The target is a DUF3574 domain-containing protein from Sphingomonas.

Target sequence: MQPRWLVELFLPTTSNEGAPFAREMFDRVRHELLQAFGGVTLFSRSPAEGLWAEGRGDGTARDRMITAEVVVDDVDRDWWARYRRDLEARFSQEEILIRCYRIWTL

Starting nanobody, numbered sequentially along the chain: EVQLVESGGGLVQPGGSLRLSCAASGFEFFLYAMHWVRQAPGKGLEWIGRIYASGNKDYAPSLKSLVTISRDNSKNTLYLQMNSLRAEDTATYYCVRVDFVTGGGEIEHWGQGTTVTVSS

A model of the two together, with the target as the first chain:
Amino acid sequence: MQPRWLVELFLPTTSNEGAPFAREMFDRVRHELLQAFGGVTLFSRSPAEGLWAEGRGDGTARDRMITAEVVVDDVDRDWWARYRRDLEARFSQEEILIRCYRIWTL
Amino acid sequence: EVQLVESGGGLVQPGGSLRLSCAASGFEFFLYAMHWVRQAPGKGLEWIGRIYASGNKDYAPSLKSLVTISRDNSKNTLYLQMNSLRAEDTATYYCVRVDFVTGGGEIEHWGQGTTVTVSS
Repeated sequence: MQPRWLVELFLPTTSNEGAPFAREMFDRVRHELLQAFGGVTLFSRSPAEGLWAEGRGDGTARDRMITAEVVVDDVDRDWWARYRRDLEARFSQEEILIRCYRIWTL
Repeated sequence: EVQLVESGGGLVQPGGSLRLSCAASGFEFFLYAMHWVRQAPGKGLEWIGRIYASGNKDYAPSLKSLVTISRDNSKNTLYLQMNSLRAEDTATYYCVRVDFVTGGGEIEHWGQGTTVTVSS
């Protein structure tokens, strides 16, 4: 049993103005994390949990997030800080959430 | 344009140590896993190891105790430290950027190589 870290990052699917981001932007993130760490999982989080209204198209798109998960032996804080800044610029966000958890792979 | 420039090769005595450098430019170095590969005179290519952007490393099993790969993302530089050098370590050493997704089929960019000669 070896202790490792799960790093999660959360990306919006729509711009602050409600327009959906191109699929290629998420493909780029997947490729970058795959090359950086050798593995990555992307999935969408359903907005159906909780009380978000399934609204007009923009409302639904506003509630959706793409989550990327990476498992690493150590968390390089400087690398993730630099990557977060790149993503914030690319997705026009003031803040993109990245968080990590200690995990054990069996 | 992607450029990889190796340096630090030269003549070294058996038992000695040497550190090779690879200066990278023309791409966002910090996002890429990097590899070291060598080719002894008259021989095929031998993979030495790889370092991921995170600093995690994999080595060829036969070389694991003899070499250390490191990187400095602030200087866009990849390093190979070699210890206890032997005559069979005489080779041209290359740094290589390879897309992980295409790892079996494509080598995207190679440096020119730096030559290490281990001789008494």

All structures and binding changes here are computed predictions, unconfirmed by measurement.

## Variant 1: A53->I and N56->K

For A53->I with N56->K, both in CDR2, predicted binding is far lower than for the starting design, which remains the current lead. Binder A53 nestles against target A36 and W79 and shares a backbone hydrogen bond with A36, while binder N56 only grazes target D73. The variant yields no reliable pose. Isoleucine may crowd this close fit, though the lysine could also contribute.

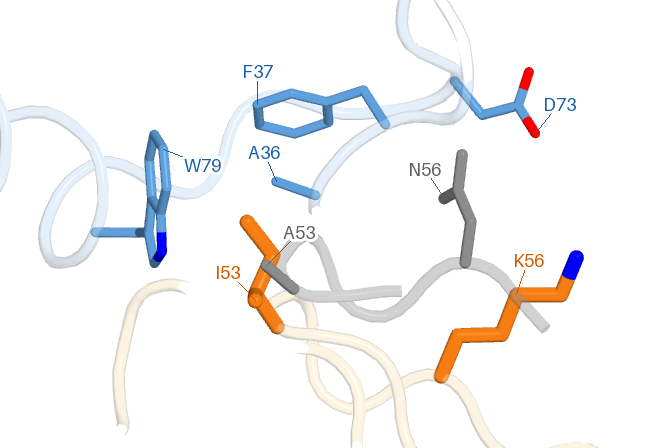
A53->I and N56->K (old side chains gray, new ones orange) beside target A36, F37, D73 and W79 (blue). The close-ups each come from a single predicted structure, whose polar contacts are dashed; the discussion ignores those that don't recur across predictions.

## Variant 2: A53->M

The modelled interface for A53->M is likely far worse than that of the current lead. This substitution alone leaves the binder without a clear placement, suggesting that position 53 must be small for its backbone to reach target A36.

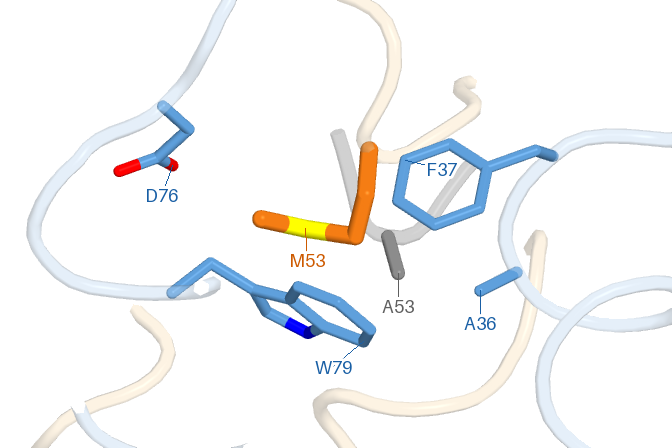
A53->M beside target A36, F37, D76 and W79.

## Variant 3: Y52->P and F100->T

Computed against the current lead, Y52->P with F100->T is negative for binding. In the lead, Y52 of CDR2 covers target A36, F37 and G38, and F100 of CDR3 rests on target L34 and Q35. No dependable pose emerges without the two rings, and proline may also distort CDR2.

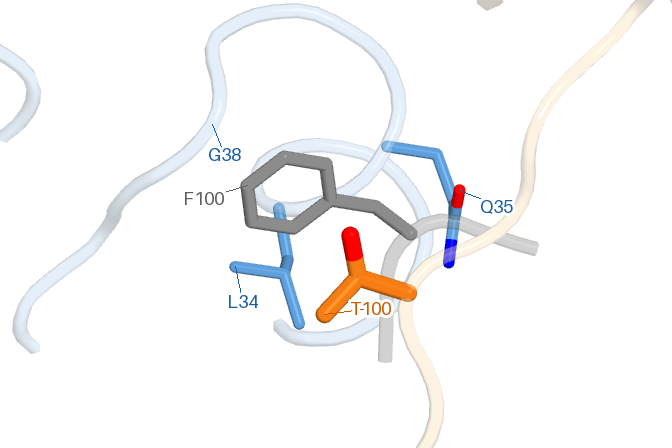
F100->T beside target L34, Q35 and G38.

## Variant 4: Y52->S

For Y52->S alone, predicted binding is lower, and the pose is uncertain. Serine keeps a hydroxyl but lacks the ring, so tyrosine's broad face probably matters for covering target A36 through G38.

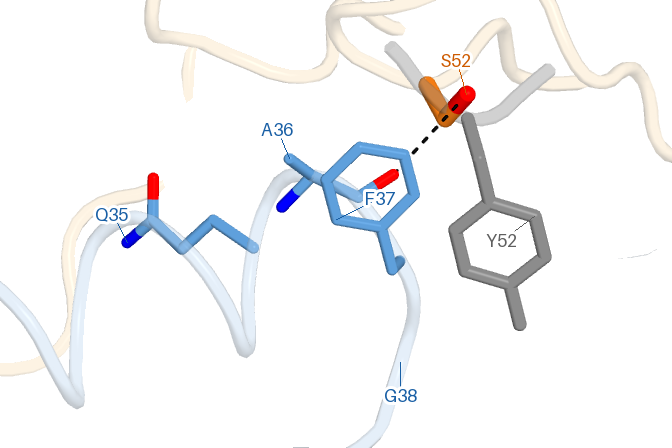
Y52->S beside target Q35, A36, F37 and G38.

## Variant 5: F30->N and N56->R

With F30->N and N56->R, the modelled interface is likely worse than the current lead's. F30 of CDR1 lies against target W79, R82 and Y83, a largely aromatic patch that small, polar asparagine should cover poorly. The variant cannot be placed reliably, and the arginine's share in the loss is unknown.

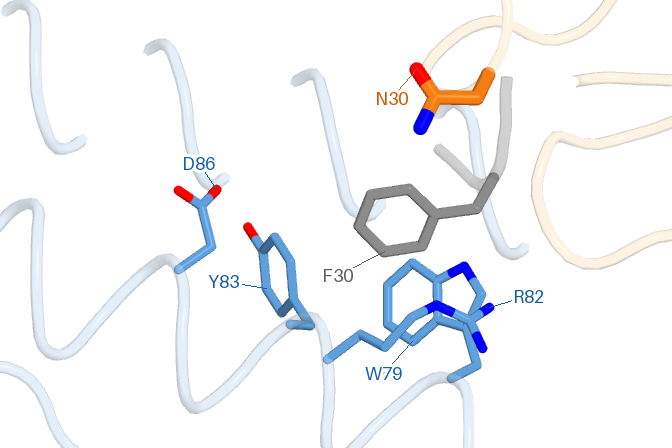
F30->N beside target W79, R82, Y83 and D86.

## Variant 6: L31->D and A33->Y

The computed effect of L31->D with A33->Y, both in CDR1, is strongly negative, with no convincing pose. In the current lead, L31 touches target E32, W79 and Y83, and binder A33 bonds backbone to backbone with target Q35. Aspartate would bring a like charge toward target E32, while tyrosine may obstruct the backbone pairing.

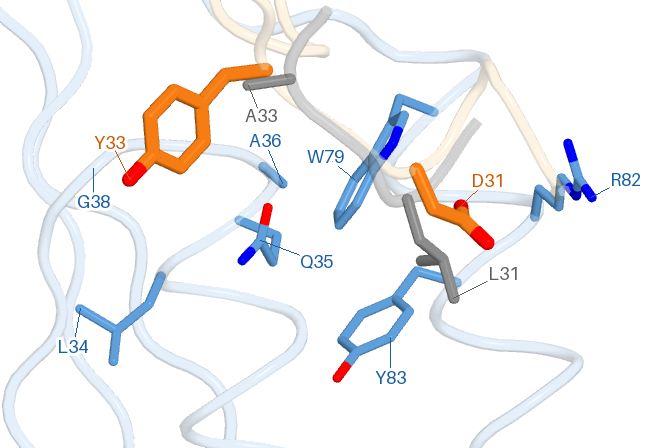
L31->D and A33->Y beside target Q35, A36, W79 and Y83.

## Variant 7: E28->Q and T102->E

For E28->Q with T102->E, predicted binding is higher. E28 of CDR1 sits near target D86, another negative charge, and neutral glutamine removes that repulsion while only brushing target R28 and D86. In CDR3, where T102 has no lasting contact, E102 forms a salt bridge with target R30, although it also nears the acidic target D27. Binder V98 gains a backbone hydrogen bond to target Q35. Either substitution could explain the gain, and both enter the current lead.

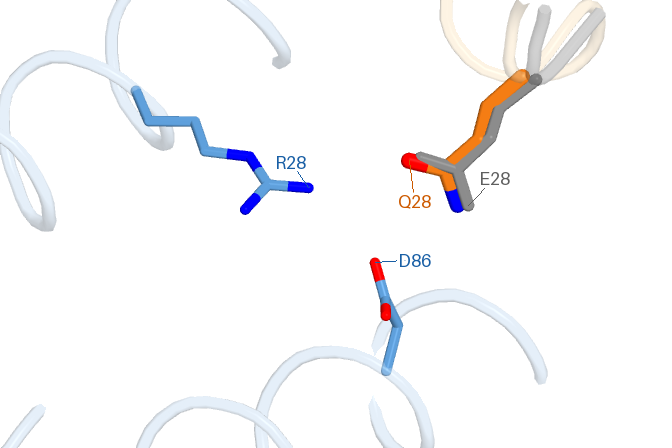
E28->Q beside target R28 and D86.

## Variant 8: S54->A

The modelled interface for S54->A in CDR2 is likely better than that of the current lead. Serine touches only target F37, whereas alanine fits against target A36, F37 and W79 and forms a backbone hydrogen bond with A36. A methyl group seems to suit this nonpolar patch.

Neighbouring contacts shift too. Binder A53 leaves target W79 and moves its backbone bond from target A36 to Q35, while binder A33 trades its backbone pairing with Q35 for packing and a different hydrogen bond to that residue. S54->A is carried forward.

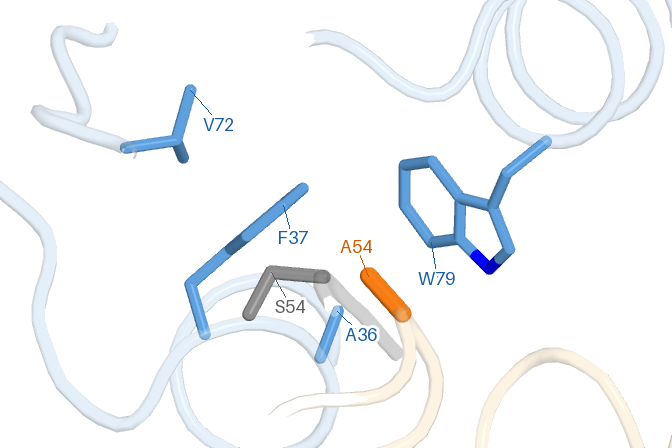
S54->A beside target A36, F37, V72 and W79.

## Variant 9: A33->E

Computed against the current lead, A33->E is strongly negative for binding. Alanine sits directly against target Q35, and glutamate leaves no trustworthy pose. A longer, charged side chain probably cannot fit where the two chains run so close.

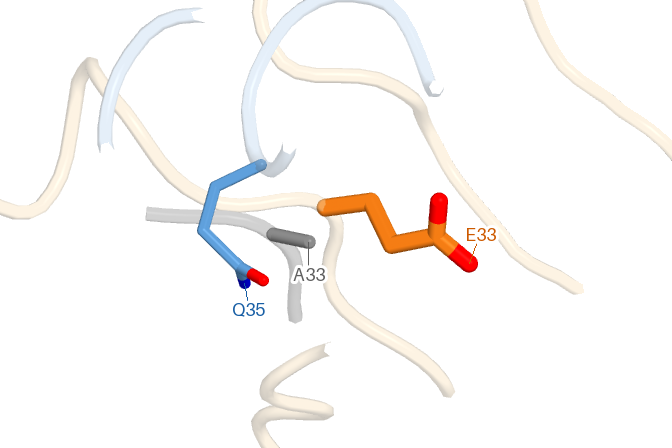
A33->E beside target Q35.

## Variant 10: F30->Y and A53->G

For F30->Y with A53->G, predicted binding is far higher. Binder Y30 preserves the contacts with target W79, R82 and Y83, and its hydroxyl adds a hydrogen bond to target D86. Binder G53 gives up alanine's packing on target A36 but bonds to the backbones of both Q35 and A36, perhaps because glycine allows a closer approach.

Binder L31 also gains a backbone bond to target A36, though binder A54 no longer packs against that residue. Neither substitution is tested alone, and the pair enters the current lead together.

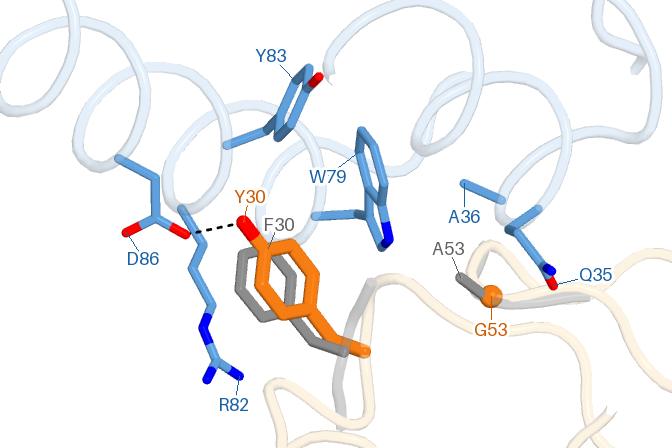
F30->Y and A53->G beside target Q35, A36, W79, R82, Y83 and D86.

## Variant 11: L31->V and Y52->T

With L31->V and Y52->T, the modelled interface is likely worse than the current lead's. Valine still meets target E32 but falls short of W79 and Y83. Threonine hydrogen-bonds to the backbone of target A36 but uncovers F37 and G38. Binder G53 also loses its bond to target A36, and binder A54 its contact with target W79. The new hydrogen bond apparently cannot repay these losses.

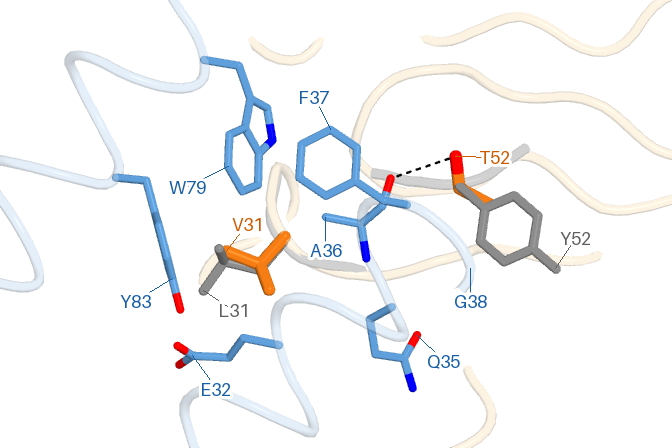
L31->V and Y52->T beside target E32, A36, F37, G38, W79 and Y83.

## Variant 12: A54->R and D99->S

The computed effect of A54->R with D99->S is strongly negative. Arginine keeps alanine's contacts with target A36 and F37 but loses W79. In CDR3, serine gives up D99's faint contact with target Q35. Binder Y32 also leaves Q35, while binder Y52 and F100 gain some packing. A bulky charge on a nonpolar patch may be costly, but the contacts do not fully explain so large a drop.

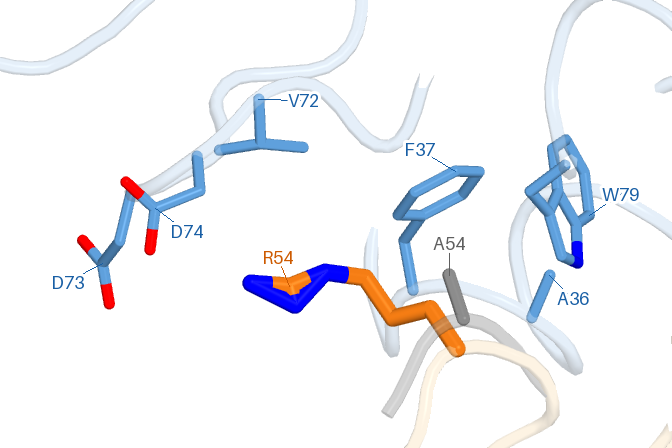
A54->R beside target A36, F37, V72, D73, D74 and W79.

## Variant 13: Y32->A and N56->S

For Y32->A with N56->S, predicted binding is about steady, so the current lead stays. Alanine gives up most of the CDR1 ring's contact with target Q35, and serine loses a marginal touch on target F37. Binder V98 loses its bond to target Q35, while binder Q28 gains one to target R28. Neither replaced side chain appears essential, although opposing effects may cancel.

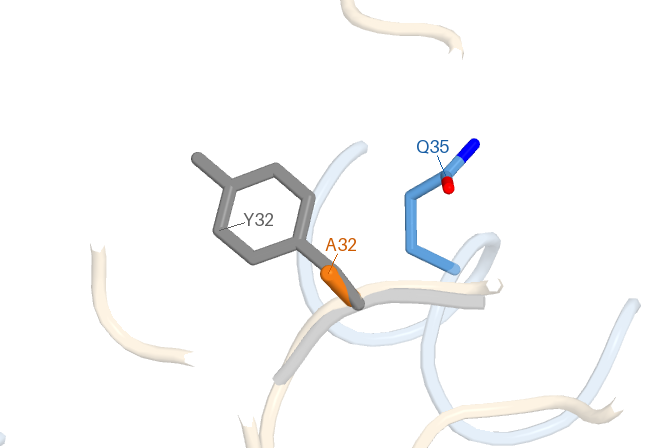
Y32->A beside target Q35.

## Variant 14: Y30->W and A54->S

The modelled interface for Y30->W with A54->S is likely far worse than that of the current lead. Tryptophan still covers the aromatic patch, but neither it nor binder Q28 now bonds to target D86. Serine adds a hydrogen bond to target A36 yet loses W79. Alanine's advantage in variant 8 suggests that serine explains part of the drop, and the lost bonds may add to it.

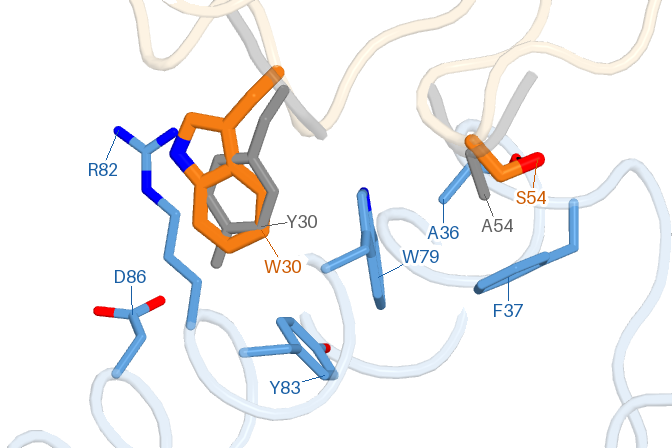
Y30->W and A54->S beside target A36, F37, W79, R82, Y83 and D86.

## Variant 15: A33->N and A54->W

Computed against the current lead, A33->N with A54->W is negative for binding. Asparagine replaces alanine's contacts with hydrogen bonds to the backbone of target Q35 and A36. Tryptophan spreads over target A36, F37, D76 and W79. However, binder positions 31 and 54 lose their backbone bonds to target A36, and binder Y52 lifts off A36 and F37. The added bulk seems to disturb the close backbone fit.

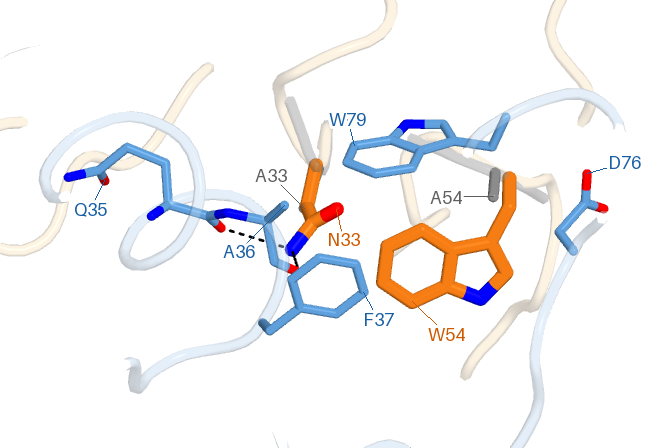
A33->N and A54->W beside target Q35, A36, F37, D76 and W79, with the old binder laid onto the new pose.

## Variant 16: L31->F and Y32->F

For L31->F with Y32->F, predicted binding is far lower. Binder F32 meets target Q35 as tyrosine does, while binder F31 keeps target E32 and A36 but loses W79 and Y83. Since position 32 tolerates alanine in variant 13, a poorly fitting ring at 31 is the likelier cause, though it is not tested alone.

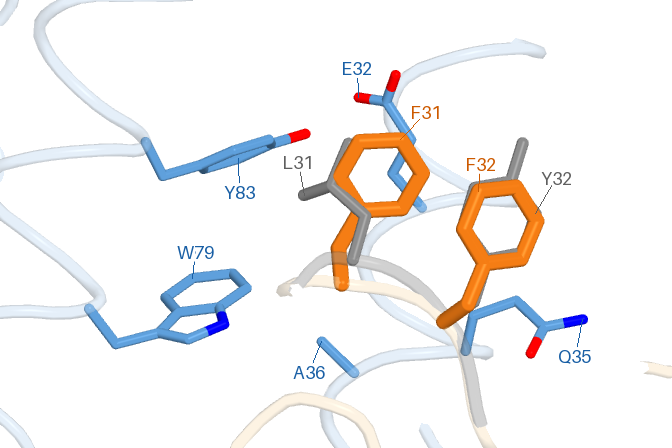
L31->F and Y32->F beside target E32, Q35, A36, W79 and Y83.

## Variant 17: D99->I

With D99->I, the modelled interface is likely about equal to the current lead's, and the substitution is not kept. Aspartate skims target Q35, and isoleucine only skims target H31 and Q35, so this side chain probably contributes little.

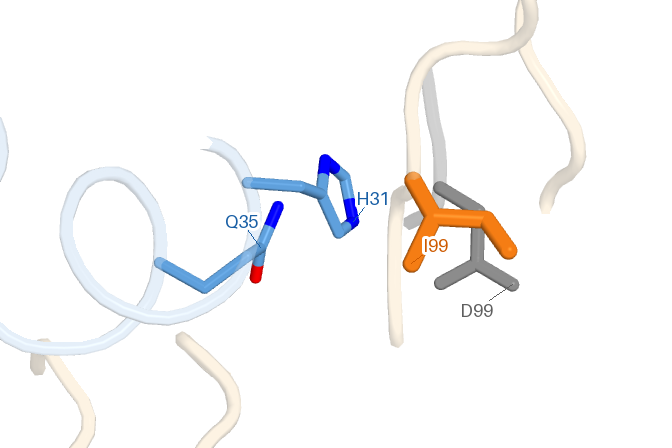
D99->I beside target H31 and Q35.

## The resulting design

The best design is variant 10, predicted to bind far better than the start. It carries E28->Q, F30->Y, A53->G, S54->A and T102->E.

Final sequence: EVQLVESGGGLVQPGGSLRLSCAASGFQFYLYAMHWVRQAPGKGLEWIGRIYGAGNKDYAPSLKSLVTISRDNSKNTLYLQMNSLRAEDTATYYCVRVDFVEGGGEIEHWGQGTTVTVSS

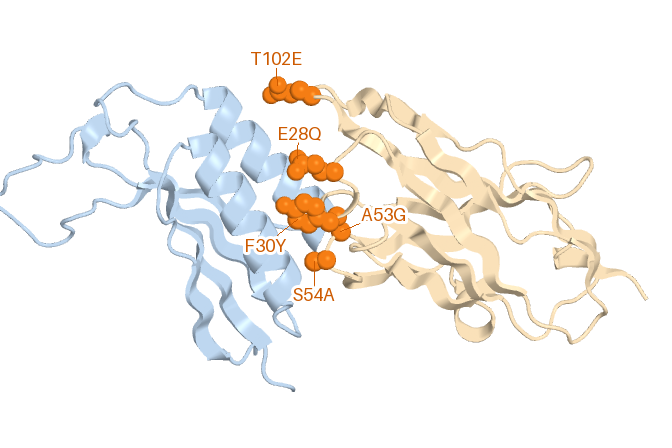
The final complex, with the target pale blue, the binder pale orange and the side chains changed from the start as orange spheres.

The predictions favor a binder whose CDR1 and CDR2 backbones hydrogen-bond closely with target Q35 and A36. Small residues suit that fit: alanine at binder 33, glycine at 53 and alanine at 54. Larger binder side chains supply the surrounding packing, with Y52 over target A36 through G38, L31 against target W79 and Y83, and Y30 across target W79, R82 and Y83, its hydroxyl reaching D86. Neutral Q28 and acidic E102 in the binder are favored as a pair, while positions 32, 56 and 99 appear more tolerant.

The predictions disfavor bulk or charge at binder 33 and 54, bulk at 53, loss of the ring at 52 and, in paired substitutions, replacement of L31 or Y30. Extra contacts do not appear to help when they cost the backbone pairing or the packing against target W79.